# Reading a Helical Groove: Side Chains Against a Pentatricopeptide Repeat Protein

One phenylalanine makes a good landmark on this target, because three side chains of the starting binder reached it from two different helices. The target is a pentatricopeptide repeat-containing protein from *Prunus yedoensis* var. *nudiflora*, possibly a single domain of it. Such proteins are built from repeated helical pairs and typically bind RNA.

Every structure here was computed, and each verdict on binding was inferred from the interface of a predicted structure, not measured.

Target sequence: MEIYGQMRRLGLKCDNFTYPFVLKCCANLSSIWLGKCVHSLSLRIGLESDMYVGTSLIDMYVKCGEMSDARSLFDKMTVRDVSSWNALIAGHMKDGEICFAEDLFRRMLCKNIVSWTAMISGYTQNGLAEQALVLFDEMLRKDSEVKPNWLESYSSWNQTTVATMSCYQIYMLTPACGRRWTI

Starting binder, 64 residues: SKEELKKRLKERFKRYLPPEYAAKFVGAVDADDNEEARDIAYEMFGDPNDPGFIAIMALISILQ

A model of the two together, with the target as the first chain:
């Protein structure tokens, strides 16, 4: 059943909250044609600059195997959340494009546990056991910006865990994410 | 070599995981029992979508 078609038949308007759900359906079905139709509609109603719609489109293109379109959209975005970076990392790793994933990870100013895990999982998918082990050590190092919850309490680092809302707010107000890290 | 990878993986489990889980994962790695490892990870994290679950299972997969 076509959820988008049902929404239109019921007279519902898609907005920045409904488009992500529709795009997730397109991604799960691997329907690039339907995804491109939804993308075109988002452009006509002016939602292409919305961060949540943009991130959802990137995720859809990655899951449909269209890394060119995903990267092009990513490059055009003025505001990028951690999820959009993580989606590209995972997509490049799936395609065996290790250097591109590494470049994205290095360029990220704000990383979360998912960012580190995507890189580690990507290395193992590509048979790069040494790189996965080294990165695992790096993630759990004392001065890491992220700590998994299975470690002993580390209250100062729990405060440095990047919250999606916090990164979004600072990114919208300043061009340099590094000021957010220092406070 | 698979035995060298096992050694390096077990060293990290002993270093970074709570001792009870480290011992369980070491046992599962030595037995080449990926289903046991998955059960241990589920016991530890509770959710297969937890980033820690994913990281640990990804590391164990280097032995494949």
């Amino acid at each position: 059943m076509e959820i988008y078609g049902q929404m239109r038949r019921l007279g519902l308007k898609c907005d920045n909250f409904t488009y992500p759900f529709v795009l997730k359906c397109c991604a799960n079905l691997s329907s690039i044609w339907l995804g491109k139709c939804v993308h075109s509609l988002s452009l006509r109603i002016g939602l292409e600059s919305d961060m949540y719609v943009g991130t959802s489109l990137i995720d859809m293109y990655v899951k449909c195997g269209e890394m060119s379109d995903a990267r092009s959209l990513f490059d055009k975005m003025t505001v990028r959340d951690v999820s959009s970076w993580n989606a590209l990392i995972a997509g490049h790793m799936k395609d065996g494009e290790i250097c591109f994933a590494e470049d994205l990870f290095r360029r990220m100013l704000c990383k979360n546990i998912v960012s580190w895990t995507a890189m580690i999982s990507g290395y193992t998918q590509n048979g790069l056991a040494e790189q996965a082990l080294v990165l695992f050590d790096e993630m759990l190092r004392k001065d890491s910006e992220v700590k998994p919850n299975w470690l002993e309490s580390y209250s100062s680092w729990n405060q440095t865990t990047v919250a999606t809302m916090s990164c979004y707010q600072i990114y919208m107000l300043t061009p340099a994410c590094g000021r957010r890290w220092t406070i | 070599s698979k035995e060298e990878l096992k050694k390096r993986l077990k060293e990290r489990f002993k270093r970074y995981l709570p001792p009870e889980y480290a011992a369980k994962f070491v046992g599962a790695v030595d037995a080449d029992d990926n289903e046991e490892a998955r059960d241990i990870a589920y016991e530890m994290f509770g959710d297969p979508n937890d980033p820690g679950f994913i990281a640990i299972m990804a590391l164990i997969s280097i032995l494949q």

The landmark was the target's Phe136. The binder's Arg12 and Tyr16, on helix 1, and Leu59, on helix 4, all leaned against it. Around it, the target offered greasy surface (Ile113, Ile120, Leu133, Trp150) and acidic residues (Glu130 and Asp137). Each round below changed the running best, and the result was compared with it.

## p.Arg8Val, p.Phe45Tyr, p.Ala58Leu, p.Leu59Glu

The first round touched both faces of the interface. On helix 1, the binder's Arg8 paired its charge with the target's Glu130 and rested on Leu133. Phe45, on helix 3, lay against the target's Trp150. On helix 4, Ala58 sat by Ser121, and Leu59 filled a greasy patch of Ile120, Ala132 and Phe136.

Predicted affinity fell sharply, and the running best was kept. The predicted placement was too uncertain to read new contacts. Glutamate's charge probably suited the greasy patch poorly, but four changes came together and none can be blamed alone.

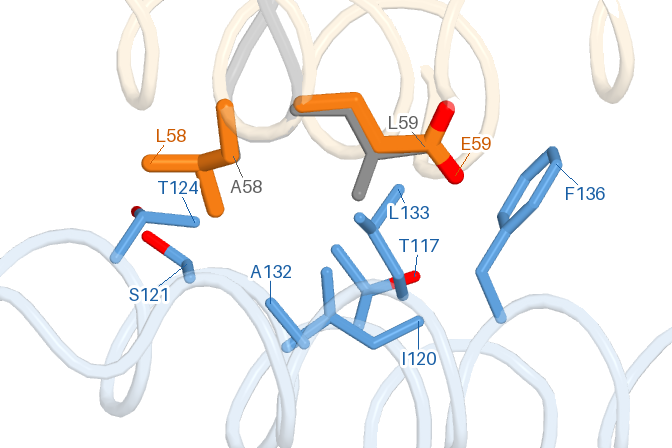
Close-up of p.Leu59Glu and p.Ala58Leu laid onto the earlier design's pose, with old side chains gray, new ones orange, and target residues including Ile120, Ser121, Ala132 and Phe136 blue. Throughout, dashed lines are the polar contacts of just the one model drawn; the text follows the consensus of the predictions, so the two can differ.

## p.Pro51Phe

This round made one change, at the start of helix 4, where the binder's Pro51 rested on the target's Ile113. Phenylalanine is also nonpolar, but much larger.

Again predicted affinity dropped a long way, so proline stayed. No reliable set of new contacts came with the model. The added bulk may have been too much for this spot.

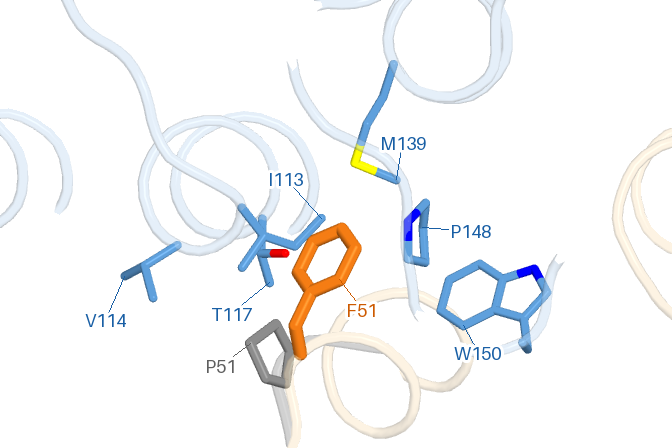
Close-up of p.Pro51Phe laid onto the earlier design's pose, with target residues including Ile113, Thr117 and Trp150.

## p.Ala58Asn

Ala58 came up again, this time alone. It is a small residue in helix 4, set against the target's Ser121. Asparagine is larger and brings a polar amide.

The result was another steep fall in predicted affinity, and alanine remained in the running best. The new residue's contacts could not be read with confidence. A serine neighbor might seem to welcome a polar group, so size is the likelier problem.

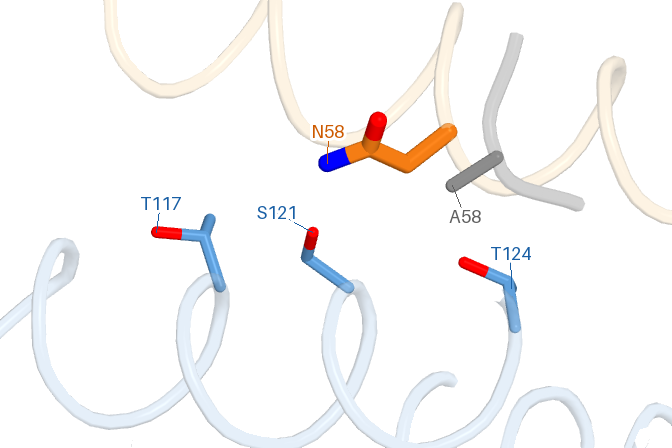
Close-up of p.Ala58Asn, with the target's Thr117, Ser121 and Thr124.

## p.Arg8Lys, p.Leu9Glu, p.Leu17Ile, p.Ala58Glu

Here Arg8, the partner of the target's Glu130, became another positively charged residue. The binder's Leu9 had only a light touch on Leu133, and Leu17, in the loop after helix 1, a similarly light one on Trp150. Ala58 still faced Ser121.

Predicted affinity fell, plainly but less drastically than in the rounds before, and none of the four was carried forward. The model gave no dependable contacts for them. Glutamate at 58 again put a larger side chain where a small one had fitted, which may have contributed.

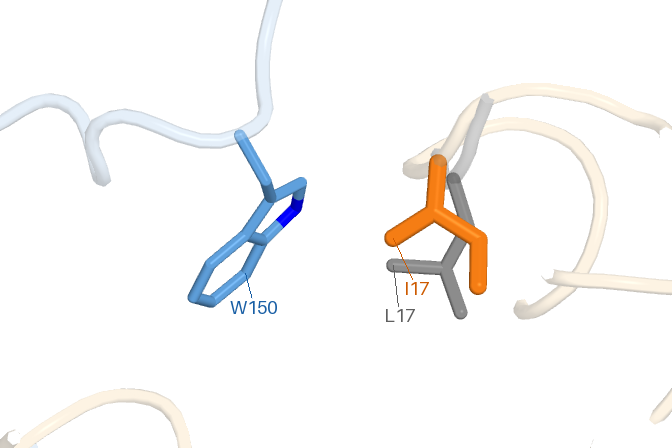
Close-up of p.Leu17Ile laid onto the earlier design's pose, with the target's Trp150.

## p.Arg8Asp, p.Tyr16Asn, p.Ile56Val, p.Leu59Tyr

This round reversed the charge at Arg8, opposite the target's Glu130. It also replaced Tyr16, which lay on Phe136 and Leu140, and Leu59, in its patch of Ile120, Ala132 and Phe136. Ile56 had no lasting contact with the target.

Predicted affinity fell sharply, leaving the running best in place. With the binder's position unsettled, the new contacts stayed unknown. One plausible contributor was aspartate, whose negative charge would repel Glu130 rather than pair with it.

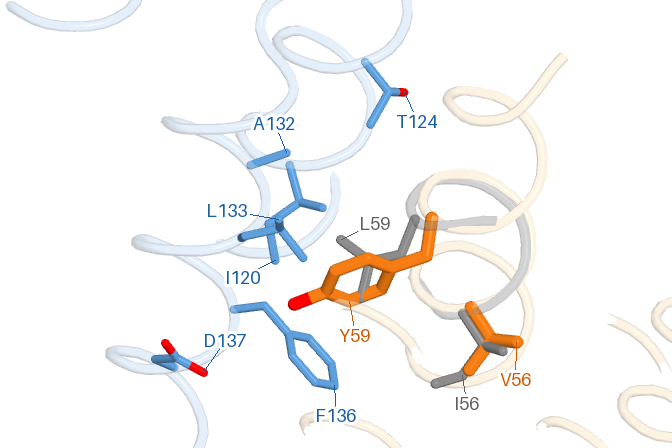
Close-up of p.Leu59Tyr and p.Ile56Val laid onto the earlier design's pose, with target residues including Ile120, Ala132, Leu133 and Phe136.

## p.Arg12Lys, p.Leu17Ala, p.Met44Phe, p.Leu59Ala

The binder's Arg12 paired with the target's Asp137 while lying across Leu133 and Phe136. Leu17 and Met44 each brushed Trp150. Leu59 still held its greasy patch.

The combination cost a great deal of predicted affinity and was dropped. Its contacts, too, were unreadable. Alanine at 59 would leave much less greasy surface to cover Phe136 and its neighbors, a likely part of the loss.

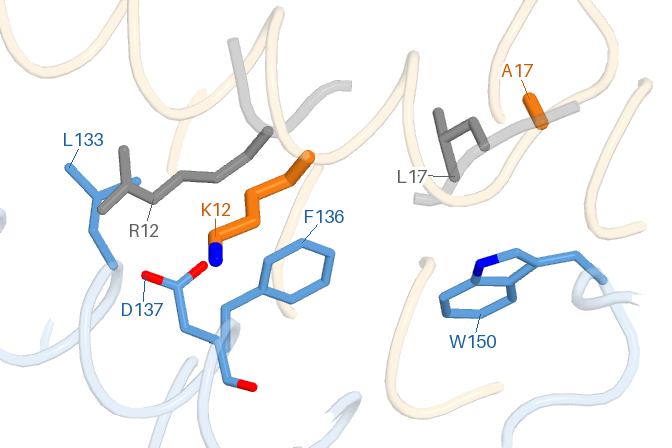
Close-up of p.Arg12Lys and p.Leu17Ala laid onto the earlier design's pose, with the target's Leu133, Phe136, Asp137 and Trp150.

## p.Arg12Ile, p.Phe25Leu, p.Ala55Ile, p.Ala58Ser

Arg12 now lost its charge, and with it the pairing to the target's Asp137. Phe25, on helix 2, had no lasting target contact. On helix 4, Ala55 only grazed Thr117, while Ala58 lay against Ser121.

Predicted affinity rose, and all four changes entered the running best. The binder shifted on the target. Ile12 kept Leu133 and Phe136, Ile55 now reached Thr117, Ile120, Phe136 and Met139, and Ser58 touched Ser121 and Thr124. Asp137 found new partners in the binder's Arg15, through charge, and Tyr16, through a hydrogen bond; Tyr16 also lay on Arg141. The larger greasy side chain at 55 probably helped, though the round cannot separate it from the rest.

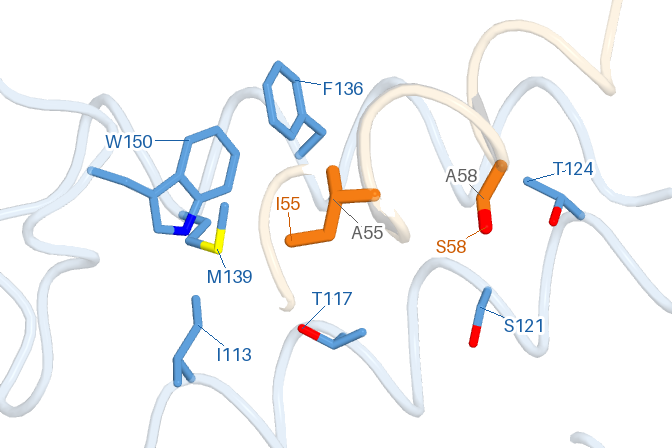
Close-up of p.Ala55Ile and p.Ala58Ser, the old binder laid onto the new pose, with target residues including Thr117, Ser121, Phe136 and Met139.

## p.Pro18Gln

The binder's Pro18, in the loop after helix 1, had no lasting contact with the target. Glutamine was the only change.

Predicted affinity rose again, and Gln18 was carried forward. It made only faint contact with the target's Glu152 and Ser155. The binder moved, however, and Leu5 and Leu9 both gained Leu133, with Leu9 also reaching Phe136. The benefit may therefore have been indirect, through the new placement of helix 1.

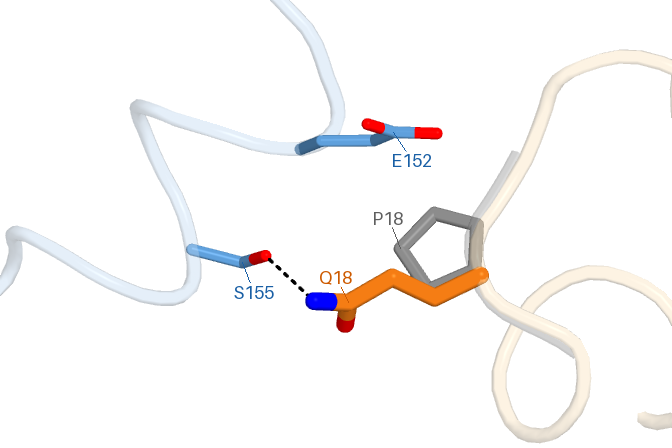
Close-up of p.Pro18Gln, the old binder laid onto the new pose, with the target's Glu152 and Ser155.

## p.Leu5Lys, p.Arg8Asn, p.Pro51Leu, p.Ile55Met

Four contact positions changed together. The binder's Leu5 lay on the target's Ala129 and Leu133, Arg8 paired with Glu130, and Pro51 met Ile113. Ile55 now spanned Thr117, Ile120, Phe136, Met139 and Trp150.

Predicted affinity fell sharply, so the running best did not change. No trustworthy contacts emerged. Asparagine carries no charge to pair with Glu130, which may explain part of the fall.

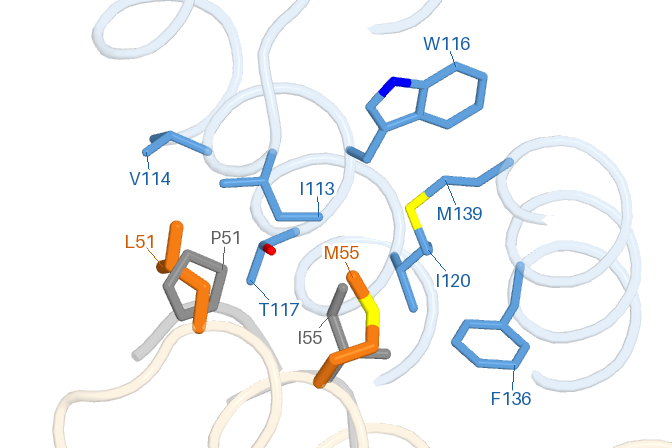
Close-up of p.Ile55Met and p.Pro51Leu, with target residues including Ile113, Thr117, Ile120, Phe136 and Met139.

## p.Leu5Gly, p.Leu17Pro, p.Phe45Tyr, p.Leu59Gln

Leu5 again covered the target's Ala129 and Leu133, and Leu17 now lay on Leu151. Phe45 rested on Trp150, Leu151 and Tyr154, with a hydrogen bond from its backbone to Tyr154. Leu59 kept Ile120, Ala132 and Phe136.

A large drop in predicted affinity followed, and the set was discarded. Where the new residues settled could not be told. Glycine and glutamine both gave up greasy surface, a reasonable but unproven source of trouble.

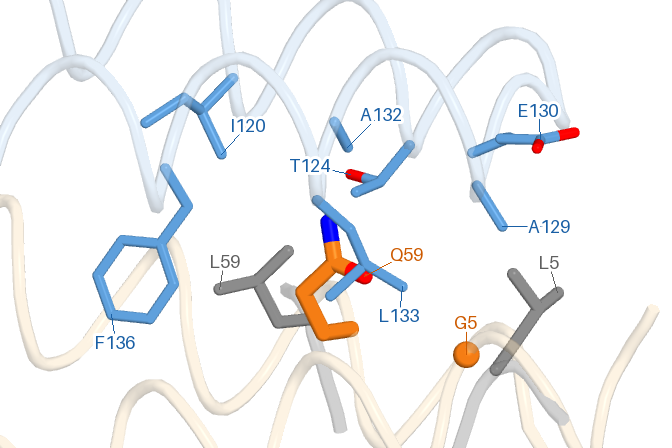
Close-up of p.Leu59Gln and p.Leu5Gly laid onto the earlier design's pose, with target residues including Ile120, Ala129, Leu133 and Phe136.

## p.Leu9Met, p.Tyr16Val, p.Asn49Tyr, p.Ile62Thr

The binder's Leu9 lay on the target's Leu133 and Phe136. Tyr16 held a hydrogen bond to Asp137 and covered Leu140 and Arg141. Asn49 touched nothing steadily, and Ile62 met Thr124 and Ala129.

Predicted affinity fell far, and the running best stood. This time the contacts were legible. Met9 kept only Leu133, and Val16 kept Leu140 while its backbone bonded to that of Trp150. Thr62 retained both neighbors, and Tyr49 found none. The binder shifted, and Ile12 lost Asp137. Valine lacks the hydroxyl that tyrosine offers for hydrogen bonding, so the lost link to Asp137 probably mattered.

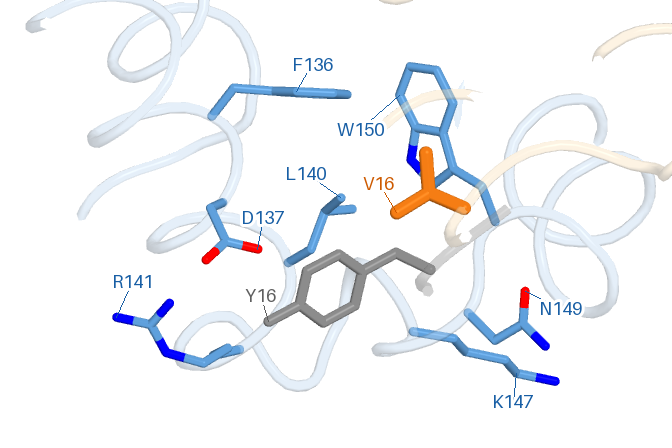
Close-up of p.Tyr16Val, with target residues including Asp137, Leu140, Arg141 and Trp150.

## p.Ile12Tyr

Ile12, brought in earlier, rested on the target's Phe136 and Asp137. Tyrosine alone replaced it.

Predicted affinity barely moved, and isoleucine stayed in the running best. Tyr12 covered Leu133 as well as Phe136 and Asp137. Elsewhere, though, Leu5 let go of Leu133, while Leu9 and Phe13 let go of Phe136. The gains and losses may simply have balanced.

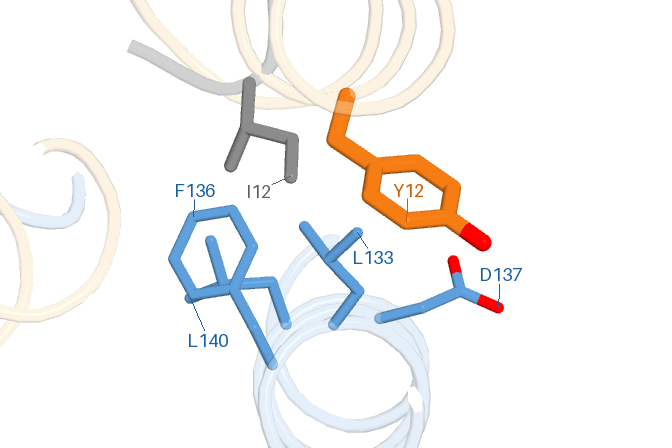
Close-up of p.Ile12Tyr, with the target's Leu133, Phe136, Asp137 and Leu140.

## p.Gln18Ile

Loop position 18 returned, with Gln18 only grazing the target's Glu152 and Ser155. Isoleucine swapped a polar side chain for a greasy one.

Predicted affinity held level, so glutamine was retained. Ile18 settled on Leu151, and Tyr16 added contact with Asp137. Those contacts do not explain why the extra packing brought no gain.

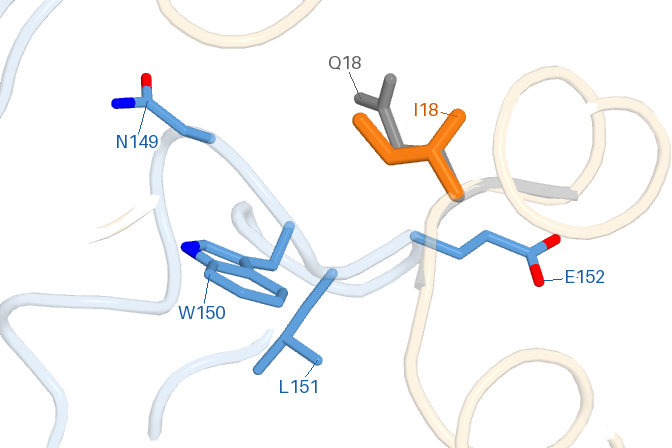
Close-up of p.Gln18Ile, the old binder laid onto the new pose, with the target's Asn149, Trp150, Leu151 and Glu152.

## p.Leu5Glu, p.Gly52Ala, p.Ile55Thr, p.Leu59Phe

Leu5 sat on the target's Ala129 and Leu133, and Gly52 grazed Trp150. Ile55 spanned Thr117, Ile120, Phe136, Met139 and Trp150, and Leu59 held its usual patch.

Predicted affinity fell sharply, and nothing was carried forward. Phe59 actually touched more of the target, adding Thr124 and Leu133, and Ala52 lay on Trp150. But Thr55 lost Thr117 and Met139, and Arg8 lost its pairing with Glu130. Glu5 kept its neighbors yet brought a negative charge close to Glu130, a likely penalty.

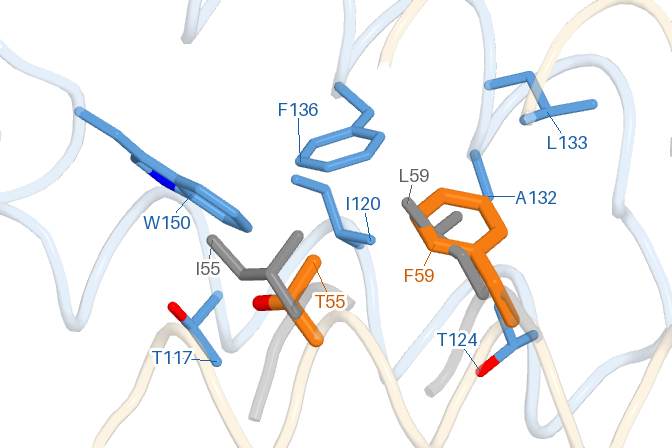
Close-up of p.Leu59Phe and p.Ile55Thr, with target residues including Thr117, Ile120, Phe136 and Trp150.

## p.Lys2Met, p.Glu4Arg, p.Lys14Arg, p.Glu36Ala

None of these four binder residues had a lasting contact with the target. Three were on helix 1 and one on helix 3.

Predicted affinity rose, and the whole set joined the running best. Arg4 formed a salt bridge with the target's Glu130, and Arg8 gained one with Asp137. The other three new residues still touched nothing. Swapping a negative charge for a positive one near Glu130 is the most readable reason, though the four were not tested apart.

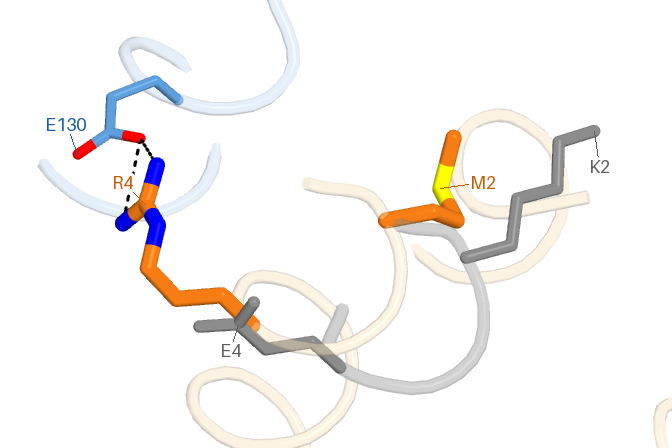
Close-up of p.Glu4Arg and p.Lys2Met, with the target's Glu130.

## p.Val26Ala, p.Glu35Asp, p.Asp39Arg, p.Leu63Phe

The binder's Val26, Glu35 and Asp39 lay away from the target, and Leu63 only grazed Ala129.

Predicted affinity stayed about the same, and the changes were not kept. None of the new residues made steady contact. Leu5 gained Ala129 and Ile62 gained Leu133, but Arg8 lost Asp137 and Ile62 lost Gly127. Most of these positions face away from the target, which fits the small effect.

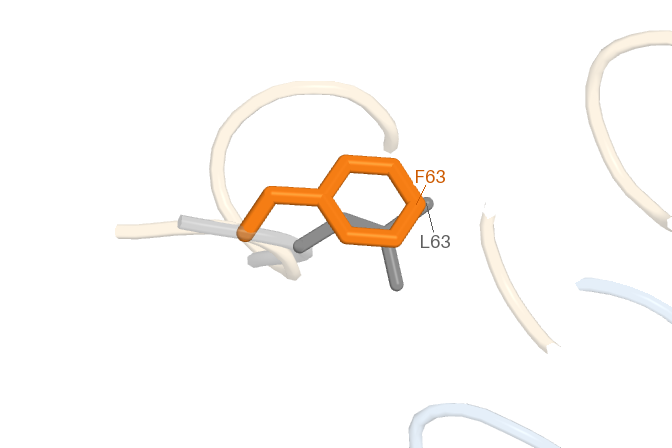
Close-up of p.Leu63Phe, the old binder laid onto the new pose, with no target residue near enough to be drawn.

## The best design

The overall best was the design carrying p.Glu4Arg and its three companions, on top of the earlier gains. Its predicted affinity was far above that of the start, and its modelled interface was confident.

Best binder: SMERLKKRLKEIFRRYLQPEYAAKLVGAVDADDNEAARDIAYEMFGDPNDPGFIIIMSLISILQ

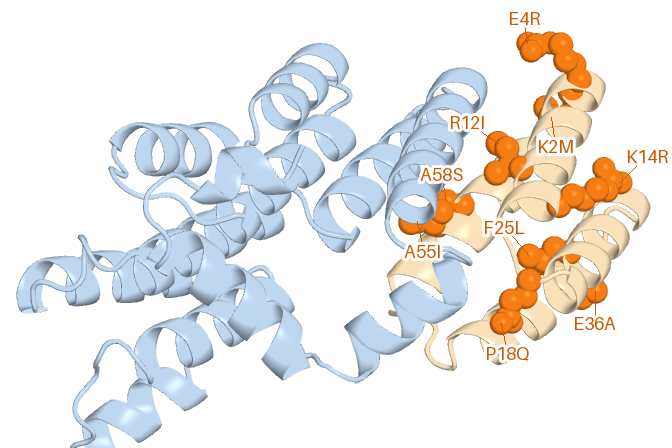
The whole final complex, with the target pale blue, the binder pale orange, and side chains that differ from the start as orange spheres.

## What this target wants from a binder

The predictions favored a greasy core around the target's Phe136. On the binder, Leu59, Ile55 and Leu9 supplied it, with Ile12 beside them; tyrosine did about as well at 12. Every replacement tried at 59 came in a losing group, even the larger aromatic ones, so leucine is the safest choice, though never tested alone.

Position 58 favored a small residue. Serine came in with a gain, asparagine alone lost heavily, and larger residues appeared only in losing groups. Proline suited position 51, where phenylalanine alone failed.

The acidic residues Glu130 and Asp137 favored arginine at 4 and 8, and tyrosine at 16 for its hydrogen bond. The link from Arg8 seems helpful rather than essential, since one design lost it without a predicted penalty. Leucine at 5 and phenylalanine at 45 also look worth keeping, on evidence from grouped changes only.

What to avoid, then, is negative charge near Glu130, polar groups in the patch around Phe136, and bulk at 51 or 58. Position 18 shows that a residue with little contact can still matter, perhaps by changing how the binder sits.